Antibody variants against a HicA-like toxin

A lysine next to the C terminus is the most distinctive residue of this site, meeting both an aromatic ring and an acidic side chain of the starting antibody Fv. It belongs to the target, the HicA-like toxin of a HicAB toxin-antitoxin system.

Target sequence: MSKFEKLLLKVLSGKSDKNLSISDLKTLLTQLGFQDRGGAGSHTIYKRDEIPEMINIQSTKDGKAKPYQVKQIREIIIYYKLSKQ

Starting design: VH: EVQLVESGGGLVQPGGSLRLSCAASGFTIIVYYMNWVRQAPGKGLEWVGEIFKVGTIRTTHYAESVKGRFTISRDDSKNSLYLQMNSLKTEDTAVYYCARLGTITVITGGKIHNESPWGQGTTVTVSS VL: DIVMTQTPLSLSVTPGQPASISCKSSQSVLLGGSMNNLNWVLQKPGQSPQRLIYEASNRASGVPDRFSGSGSGTDFTLKISRVEAEDVGVYYCMQTLEGPTFGQGTKLEIK

Predicted complex (target, then binder):
Amino acid sequence: MSKFEKLLLKVLSGKSDKNLSISDLKTLLTQLGFQDRGGAGSHTIYKRDEIPEMINIQSTKDGKAKPYQVKQIREIIIYYKLSKQ
Amino acid sequence: EVQLVESGGGLVQPGGSLRLSCAASGFTIIVYYMNWVRQAPGKGLEWVGEIFKVGTIRTTHYAESVKGRFTISRDDSKNSLYLQMNSLKTEDTAVYYCARLGTITVITGGKIHNESPWGQGTTVTVSS
Amino acid sequence: DIVMTQTPLSLSVTPGQPASISCKSSQSVLLGGSMNNLNWVLQKPGQSPQRLIYEASNRASGVPDRFSGSGSGTDFTLKISRVEAEDVGVYYCMQTLEGPTFGQGTKLEIK
């Protein structure tokens, strides 16, 4: 299983939401074609031209993603069928 | 290299049953929508159904022509996709393909990866 | 079900000449702002199908730049700027917004 497939499975399964890092989410978004658009302070904005929603990633002291961030990304992947295309 | 290999086709009488298999290599079927597509002799492509099951997402969909008679399943430990065909009709005669029809666009090392593999097909003949 | 309608159903083309295939869907296949769930697939004689175009206009890996796709929503076009002998086969449009469906196919032959 590739690194991409492992990350995608962790996000899609919903079983690892507390055990994903900010770095993992950024890696997955980049691999799905989202571009880092910078941001202010602790925030990084990810955007893909075809997708109207922007994804805001806020850095944390321990480097762990918040479960709601993982859920938001999962919902975008499912809605836009990014795992289907 | 990404591959799909179908097997299990053969000759069967109307009303009979047959189970097709599709072995995947070079990718993990769990994270992709997997599809069965068929092609009757001299005819075009016809989608049969799809499966995607990850976490709480549990999706199977079928074409109306096969709904209630065909069942798609998979064995994640064998990285394999299955089509159980029951109550077969002569109009089910076709070459059956497994395929990953959608493409996920993956950017790794500055390269775009967007494979959409199809198998070689397995032939099902439903005839008296 | 989303019905995909192709025209023409067959083409006979002199090598080096252009070809154009139209595909219409019964419902929009556009998702979000600009993501068209429309693909073009080629089945060469005796071979399994292979994808040529995804998201209406993007060439799959290894597909020559003489192939181009265009359109949005319900109306799509595949163009081949100069047909070569290796381009013979049946071309299908396919939507992937819902359970996938195919057009009837367009058979391309060389004169």

All structures and outcomes here are model predictions, and experiments might show something different. Numbering is sequential along each chain.

The lysine, target K84, lies against heavy-chain Y33 and forms a salt bridge with heavy-chain E50. The heavy chain also covers the target's first helix, while the light chain meets target Y79, Y80 and the loop from R48 to I51. Each variant is made from the best design so far, called the parent, and compared with it.

1. Problem: The heavy-chain edits are G to T at position 55, I to R at position 104 and I to V at position 107. G55 grazes target S13. I104 rests against target F4, L82 and S83 and bonds to Q85 backbone to backbone; I107 bonds likewise to target Q31 and touches G33. How does the variant fare? Solution: Predicted binding is weaker, and the parent stays. No reliable bound structure emerges. Arginine may suit the partly nonpolar patch poorly, but no edit is isolated.

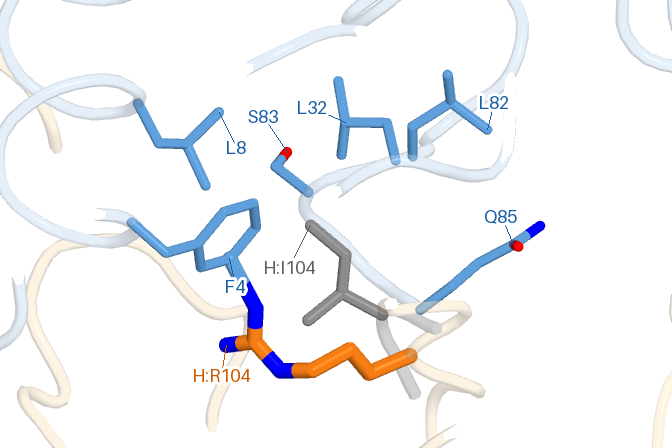
Heavy-chain I to R at position 104 near target F4, L82 and S83, with the old side chain gray, the new one orange and target residues blue. Only one of the repeated predictions is pictured each time, with dashes for its possible hydrogen bonds; some don't hold up in repeat predictions, and the text doesn't count them.

2. Problem: Light-chain E98, in CDR-L3, lightly touches target K81 and K84. What follows from E to F at position 98? Solution: The edit is expected to hurt and is dropped. The complex is uncertain, but losing a negative charge near these lysines plausibly costs electrostatic attraction.

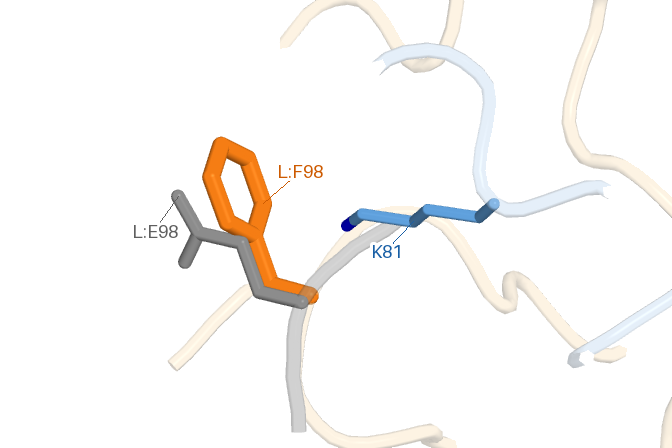
Light-chain E to F at position 98 beside target K81.

3. Problem: Heavy-chain T to G at position 103 accompanies light-chain G to K at position 33 and Y to K at position 54. T103, in CDR-H3, hydrogen-bonds to target K84 and Q85, while neither light-chain residue has a steady contact. What happens? Solution: Predicted binding is improved, and all three edits carry forward. G103 keeps a backbone bond to target Q85, which K54 brushes. K33 gains a backbone bond to target E50 and lies against P52, despite the like charge of K47 nearby. This added hold on the loop may contribute, though the effects cannot be separated.

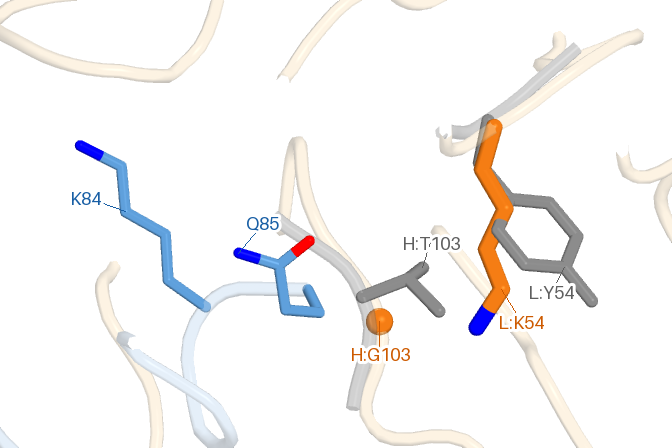
Heavy-chain T to G at position 103 and light-chain Y to K at position 54, with target K84 and Q85.

4. Problem: Heavy-chain T105, in CDR-H3, only skims target Q31 and L32. What does T to I at position 105 do? Solution: It reduces predicted binding, so threonine stays. The variant cannot be placed with confidence, and the faint original contacts do not explain the loss.

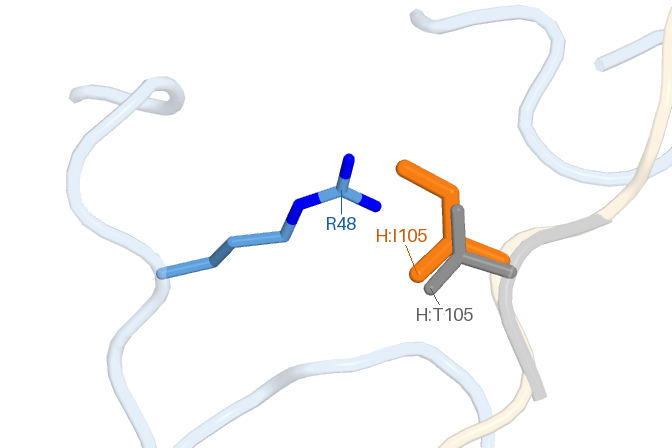
Heavy-chain T to I at position 105, shown with target R48.

5. Problem: This variant combines heavy-chain V to H at position 31 and I to F at position 104 with light-chain M to Y at position 35. V31 sits against target E5, L8 and L9, I104 against target F4 and S83, and M35 against target E50, I51 and Y80. How do the rings compare? Solution: Predicted binding is much weaker, and the parent stands. With no dependable structure, one can only infer that rigid rings may fit poorly where aliphatic side chains sat.

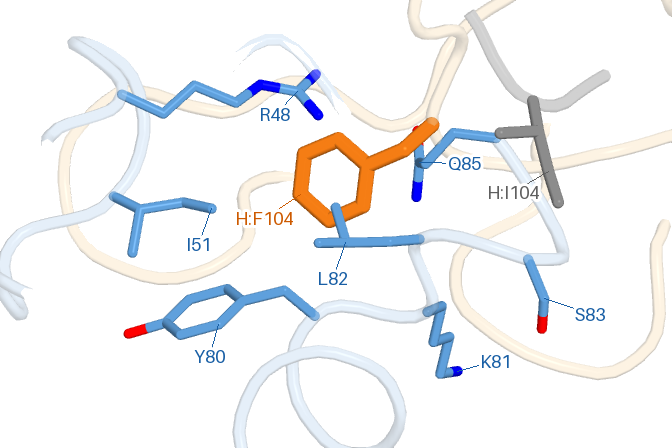
Heavy-chain I to F at position 104, laid onto the parent's pose, with target residues including L82, S83 and Q85.

6. Problem: Heavy-chain I to N at position 104 joins light-chain E to N at position 55 and L to E at position 97. I104 contacts target F4 and S83, E55 forms a salt bridge with target R48, and the L97 backbone bonds to target K81. What is the effect? Solution: The set is expected to hurt and is not kept. Its contacts are unresolved. Polar asparagine may be a poor partner for target F4, though the other edits could also be responsible.

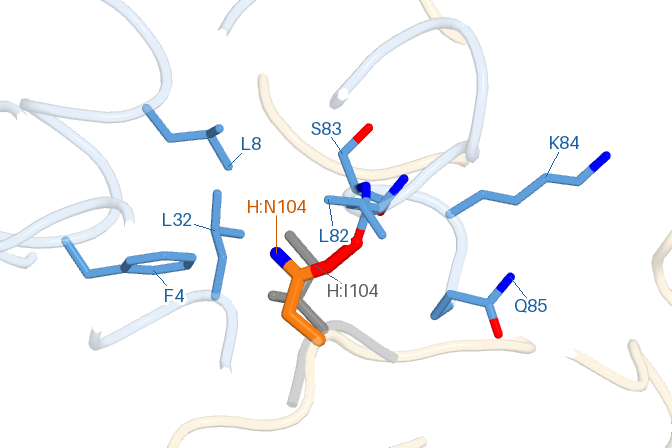
Heavy-chain I to N at position 104 among target F4, L8, L82 and S83.

7. Problem: The edits are heavy-chain V to Y at position 31 and Y to R at position 33, plus light-chain N to S at position 37. V31 meets the target's first helix, Y33 flanks target K84, and N37 hydrogen-bonds to target Q85. Which way does the prediction move? Solution: Predicted binding is sharply reduced, leaving the parent in place. No trustworthy pose results. Crowding at the helix and repulsion between the new arginine and target K84 are both possible causes.

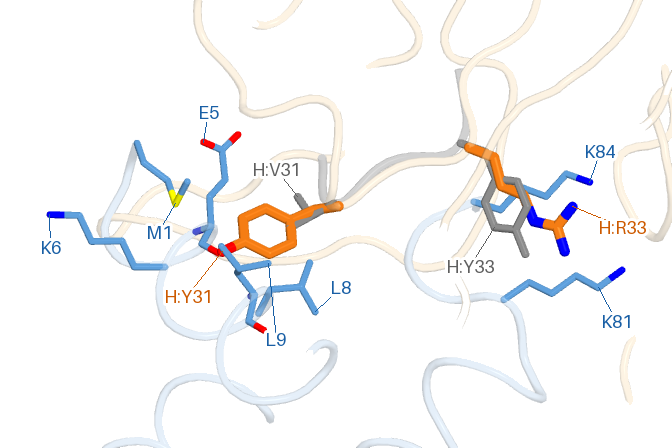
Heavy-chain V to Y at position 31 and Y to R at position 33, overlaid on the parent's pose, with target E5, L8, L9 and K84.

8. Problem: Heavy-chain Y33, in CDR-H1, lies along target K84. What does Y to S at position 33 do alone? Solution: Predicted binding is weaker, so tyrosine remains. The new arrangement is unclear, but a ring can support lysine's long side chain, which serine is probably too short to do.

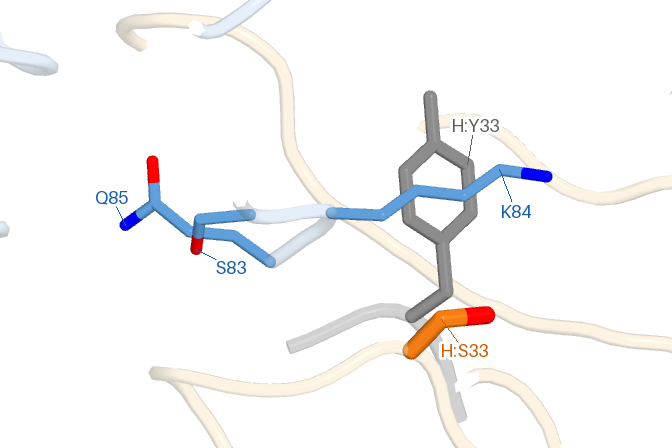
Heavy-chain Y to S at position 33 near target S83, K84 and Q85.

9. Problem: Light-chain E55, in CDR-L2, pairs with target R48 but also sits near the like charge of target E50. What comes of E to H at position 55? Solution: Predicted binding is essentially unchanged, and the parent is retained. H55 rests against target Q85. That contact and relief from repulsion may offset the lost salt bridge.

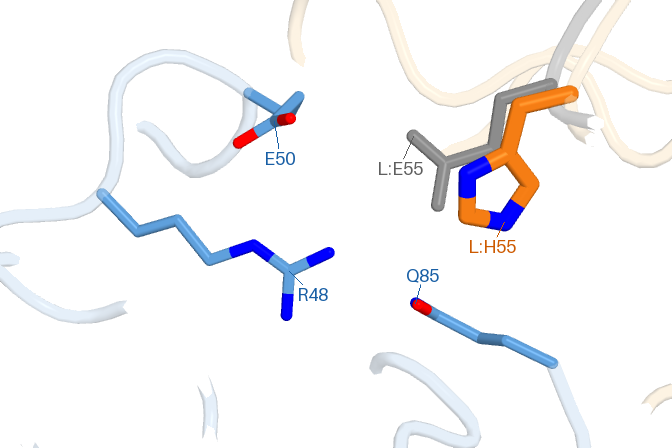
Light-chain E to H at position 55 with target R48, E50 and Q85.

10. Problem: Heavy-chain I to D at position 57 comes with light-chain K to L at position 33 and S to K at position 34. I57 contacts target I78, K33 engages target E50 and P52, and S34 grazes target D49 and E50. What is the outcome? Solution: The combination is expected to hurt greatly and is discarded. It yields no reliable complex. Aspartate against nonpolar target I78 is a reasonable suspect, since burying a charge is costly, but it is not tested alone.

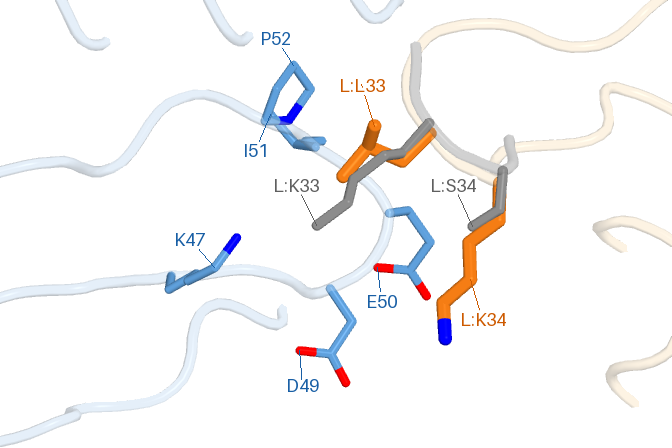
Light-chain K to L at position 33 and S to K at position 34 beside target K47, D49, E50 and P52.

11. Problem: Consider heavy-chain I to W at position 30 and Y to R at position 32, with light-chain G to F at position 32. I30 brushes target L9, Y32 hydrogen-bonds to target E5, and G32 skims target E50, P52 and Y80. How does this compare? Solution: Predicted binding is far weaker, and none of the edits is kept. The pose is uncertain. A lightly touching position may still lack room for a large ring, although any of these edits could matter.

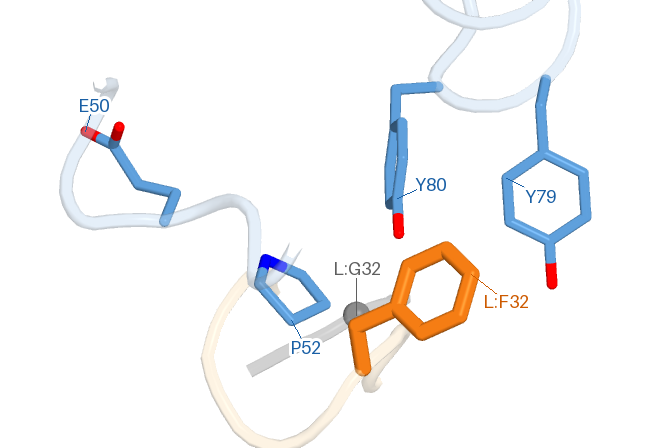
Light-chain G to F at position 32, placed on the parent's pose, with target E50, P52, Y79 and Y80.

12. Problem: Light-chain P100, in CDR-L3, just reaches target K84. What does P to N at position 100 do? Solution: Predicted binding is stronger, making this the parent. N100 hydrogen-bonds to target K84, which also gains contact with light-chain T96 and a bond from the light-chain G99 backbone. Backbone bonds from light-chain E98 to target K84 and heavy-chain G103 to target Q85 disappear. Replacing proline probably lets the loop settle around the lysine while adding a polar partner.

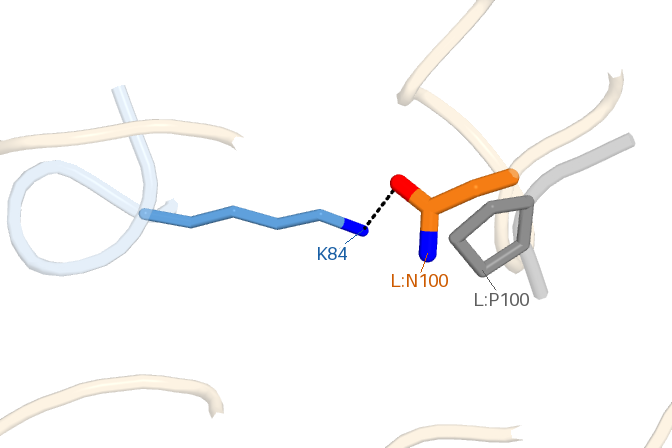
Light-chain P to N at position 100 beside target K84.

13. Problem: Light-chain N37, in CDR-L1, hydrogen-bonds to target Q85. What follows from N to R at position 37? Solution: The edit is expected to help and carries forward. R37 bonds to the backbone of target Y80, perhaps thanks to its longer reach, and heavy-chain I104 gains contact with target L82. Light-chain M35 and K54 lose contacts with target Q85, as does heavy-chain V106 with target Q31.

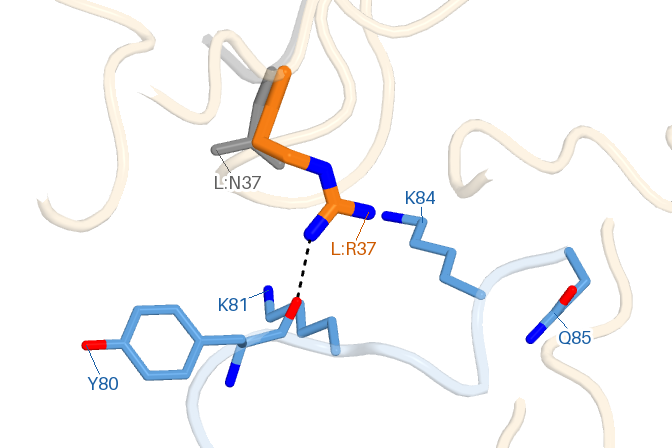
Light-chain N to R at position 37 with target Y80, K81, K84 and Q85.

14. Problem: Heavy-chain I to S at position 107 is combined with light-chain S to R at position 34 and R to N at position 37. The old residues bond to the target backbone at Q31, E50 and Y80, respectively. What results? Solution: Predicted binding is improved, and the variant becomes the parent. R34 bonds to the backbone of target D49, S107 has no steady contact, and N37 only grazes target Q85. Heavy-chain I104 and V106 now meet target Q31, while I104 leaves target L82 and heavy-chain Y32 loses its bond to target E5. Arginine may suit the acidic loop, but credit belongs to the whole set.

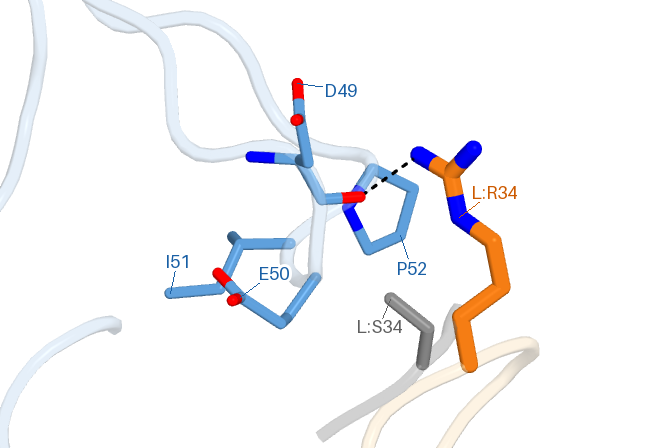
Light-chain S to R at position 34 near target D49, E50, I51 and P52.

15. Problem: The heavy-chain edits are Y to A at position 32, V to L at position 54 and G to N at position 103. Y32 leans on target E5, V54 on target L12, and G103 brushes target S83 through Q85. How does the variant rank? Solution: Predicted binding is greatly reduced, so the parent stays. No firm structure is available. Lost packing at position 32 or added bulk at the other sites could be responsible.

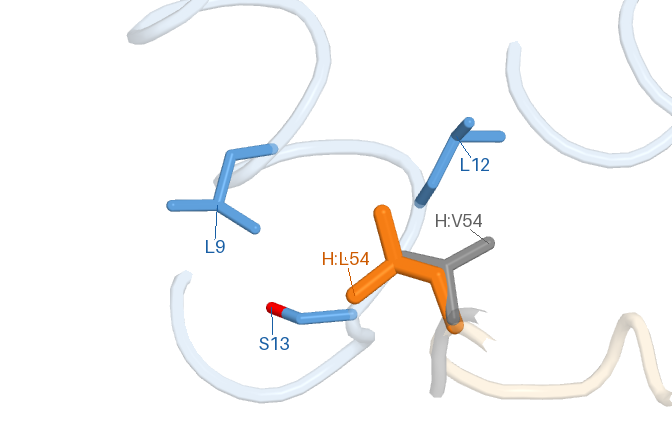
Heavy-chain V to L at position 54 with target L9, L12 and S13.

16. Problem: Light-chain M35, in CDR-L1, nestles among target E50, I51 and Y80. What does M to Y at position 35 do alone? Solution: Predicted binding is much weaker, and methionine is kept. Y35 touches target Y80 and L82 and bonds to the Y80 backbone, but gives up the packing against E50 and I51. Flexible methionine seems to bridge loop and helix in a way the new hydrogen bond cannot replace.

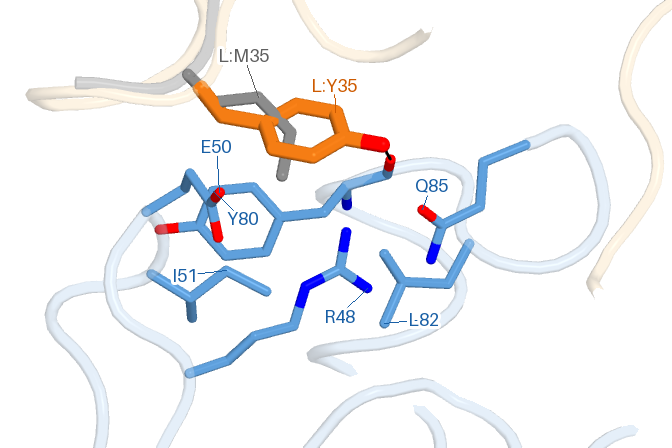
Light-chain M to Y at position 35 among target E50, I51, Y80 and L82.

The best design is variant 14, with a confidently modelled interface and far stronger predicted binding than the start. It carries heavy-chain G103 and S107 and light-chain K33, R34, K54 and N100, with light-chain position 37 back at asparagine.

Final design: VH: EVQLVESGGGLVQPGGSLRLSCAASGFTIIVYYMNWVRQAPGKGLEWVGEIFKVGTIRTTHYAESVKGRFTISRDDSKNSLYLQMNSLKTEDTAVYYCARLGGITVSTGGKIHNESPWGQGTTVTVSS VL: DIVMTQTPLSLSVTPGQPASISCKSSQSVLLGKRMNNLNWVLQKPGQSPQRLIKEASNRASGVPDRFSGSGSGTDFTLKISRVEAEDVGVYYCMQTLEGNTFGQGTKLEIK

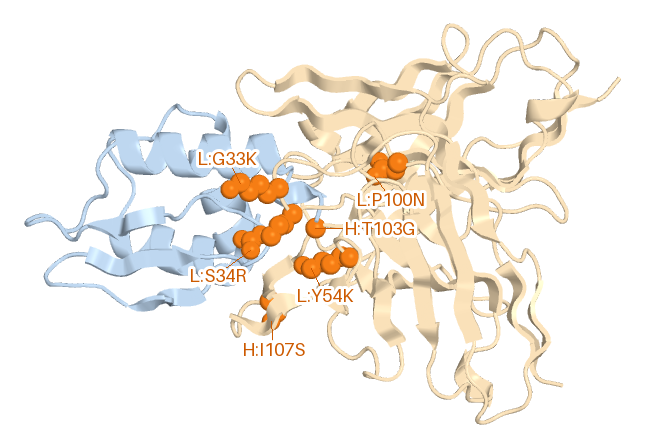
The final complex, with the target pale blue, the binder pale orange and side chains that differ from the start as orange spheres.

The predictions favor surrounding target K84 with a ring at heavy-chain 33, an acid at heavy-chain 50 and the CDR-L3 backbone, with asparagine preferred to proline at light-chain 100. Aliphatic heavy-chain V31, V54, I57, I104 and V106 cover the target's nonpolar helical surfaces, while heavy-chain T28 and Y32 meet target E5; support for these comes only from contacts and combined edits. On the light chain, L31 covers target Y79 and Y80, and the predictions favor flexible M35 and, less certainly, basic residues at 33 and 34 beside target D49 and E50. The salt bridge from light-chain E55 appears replaceable.

The predictions disfavor tyrosine at light-chain 35, phenylalanine at light-chain 98, serine at heavy-chain 33 and isoleucine at heavy-chain 105. More tentatively, they argue against adding charge, polarity or bulk at the aliphatic contacts.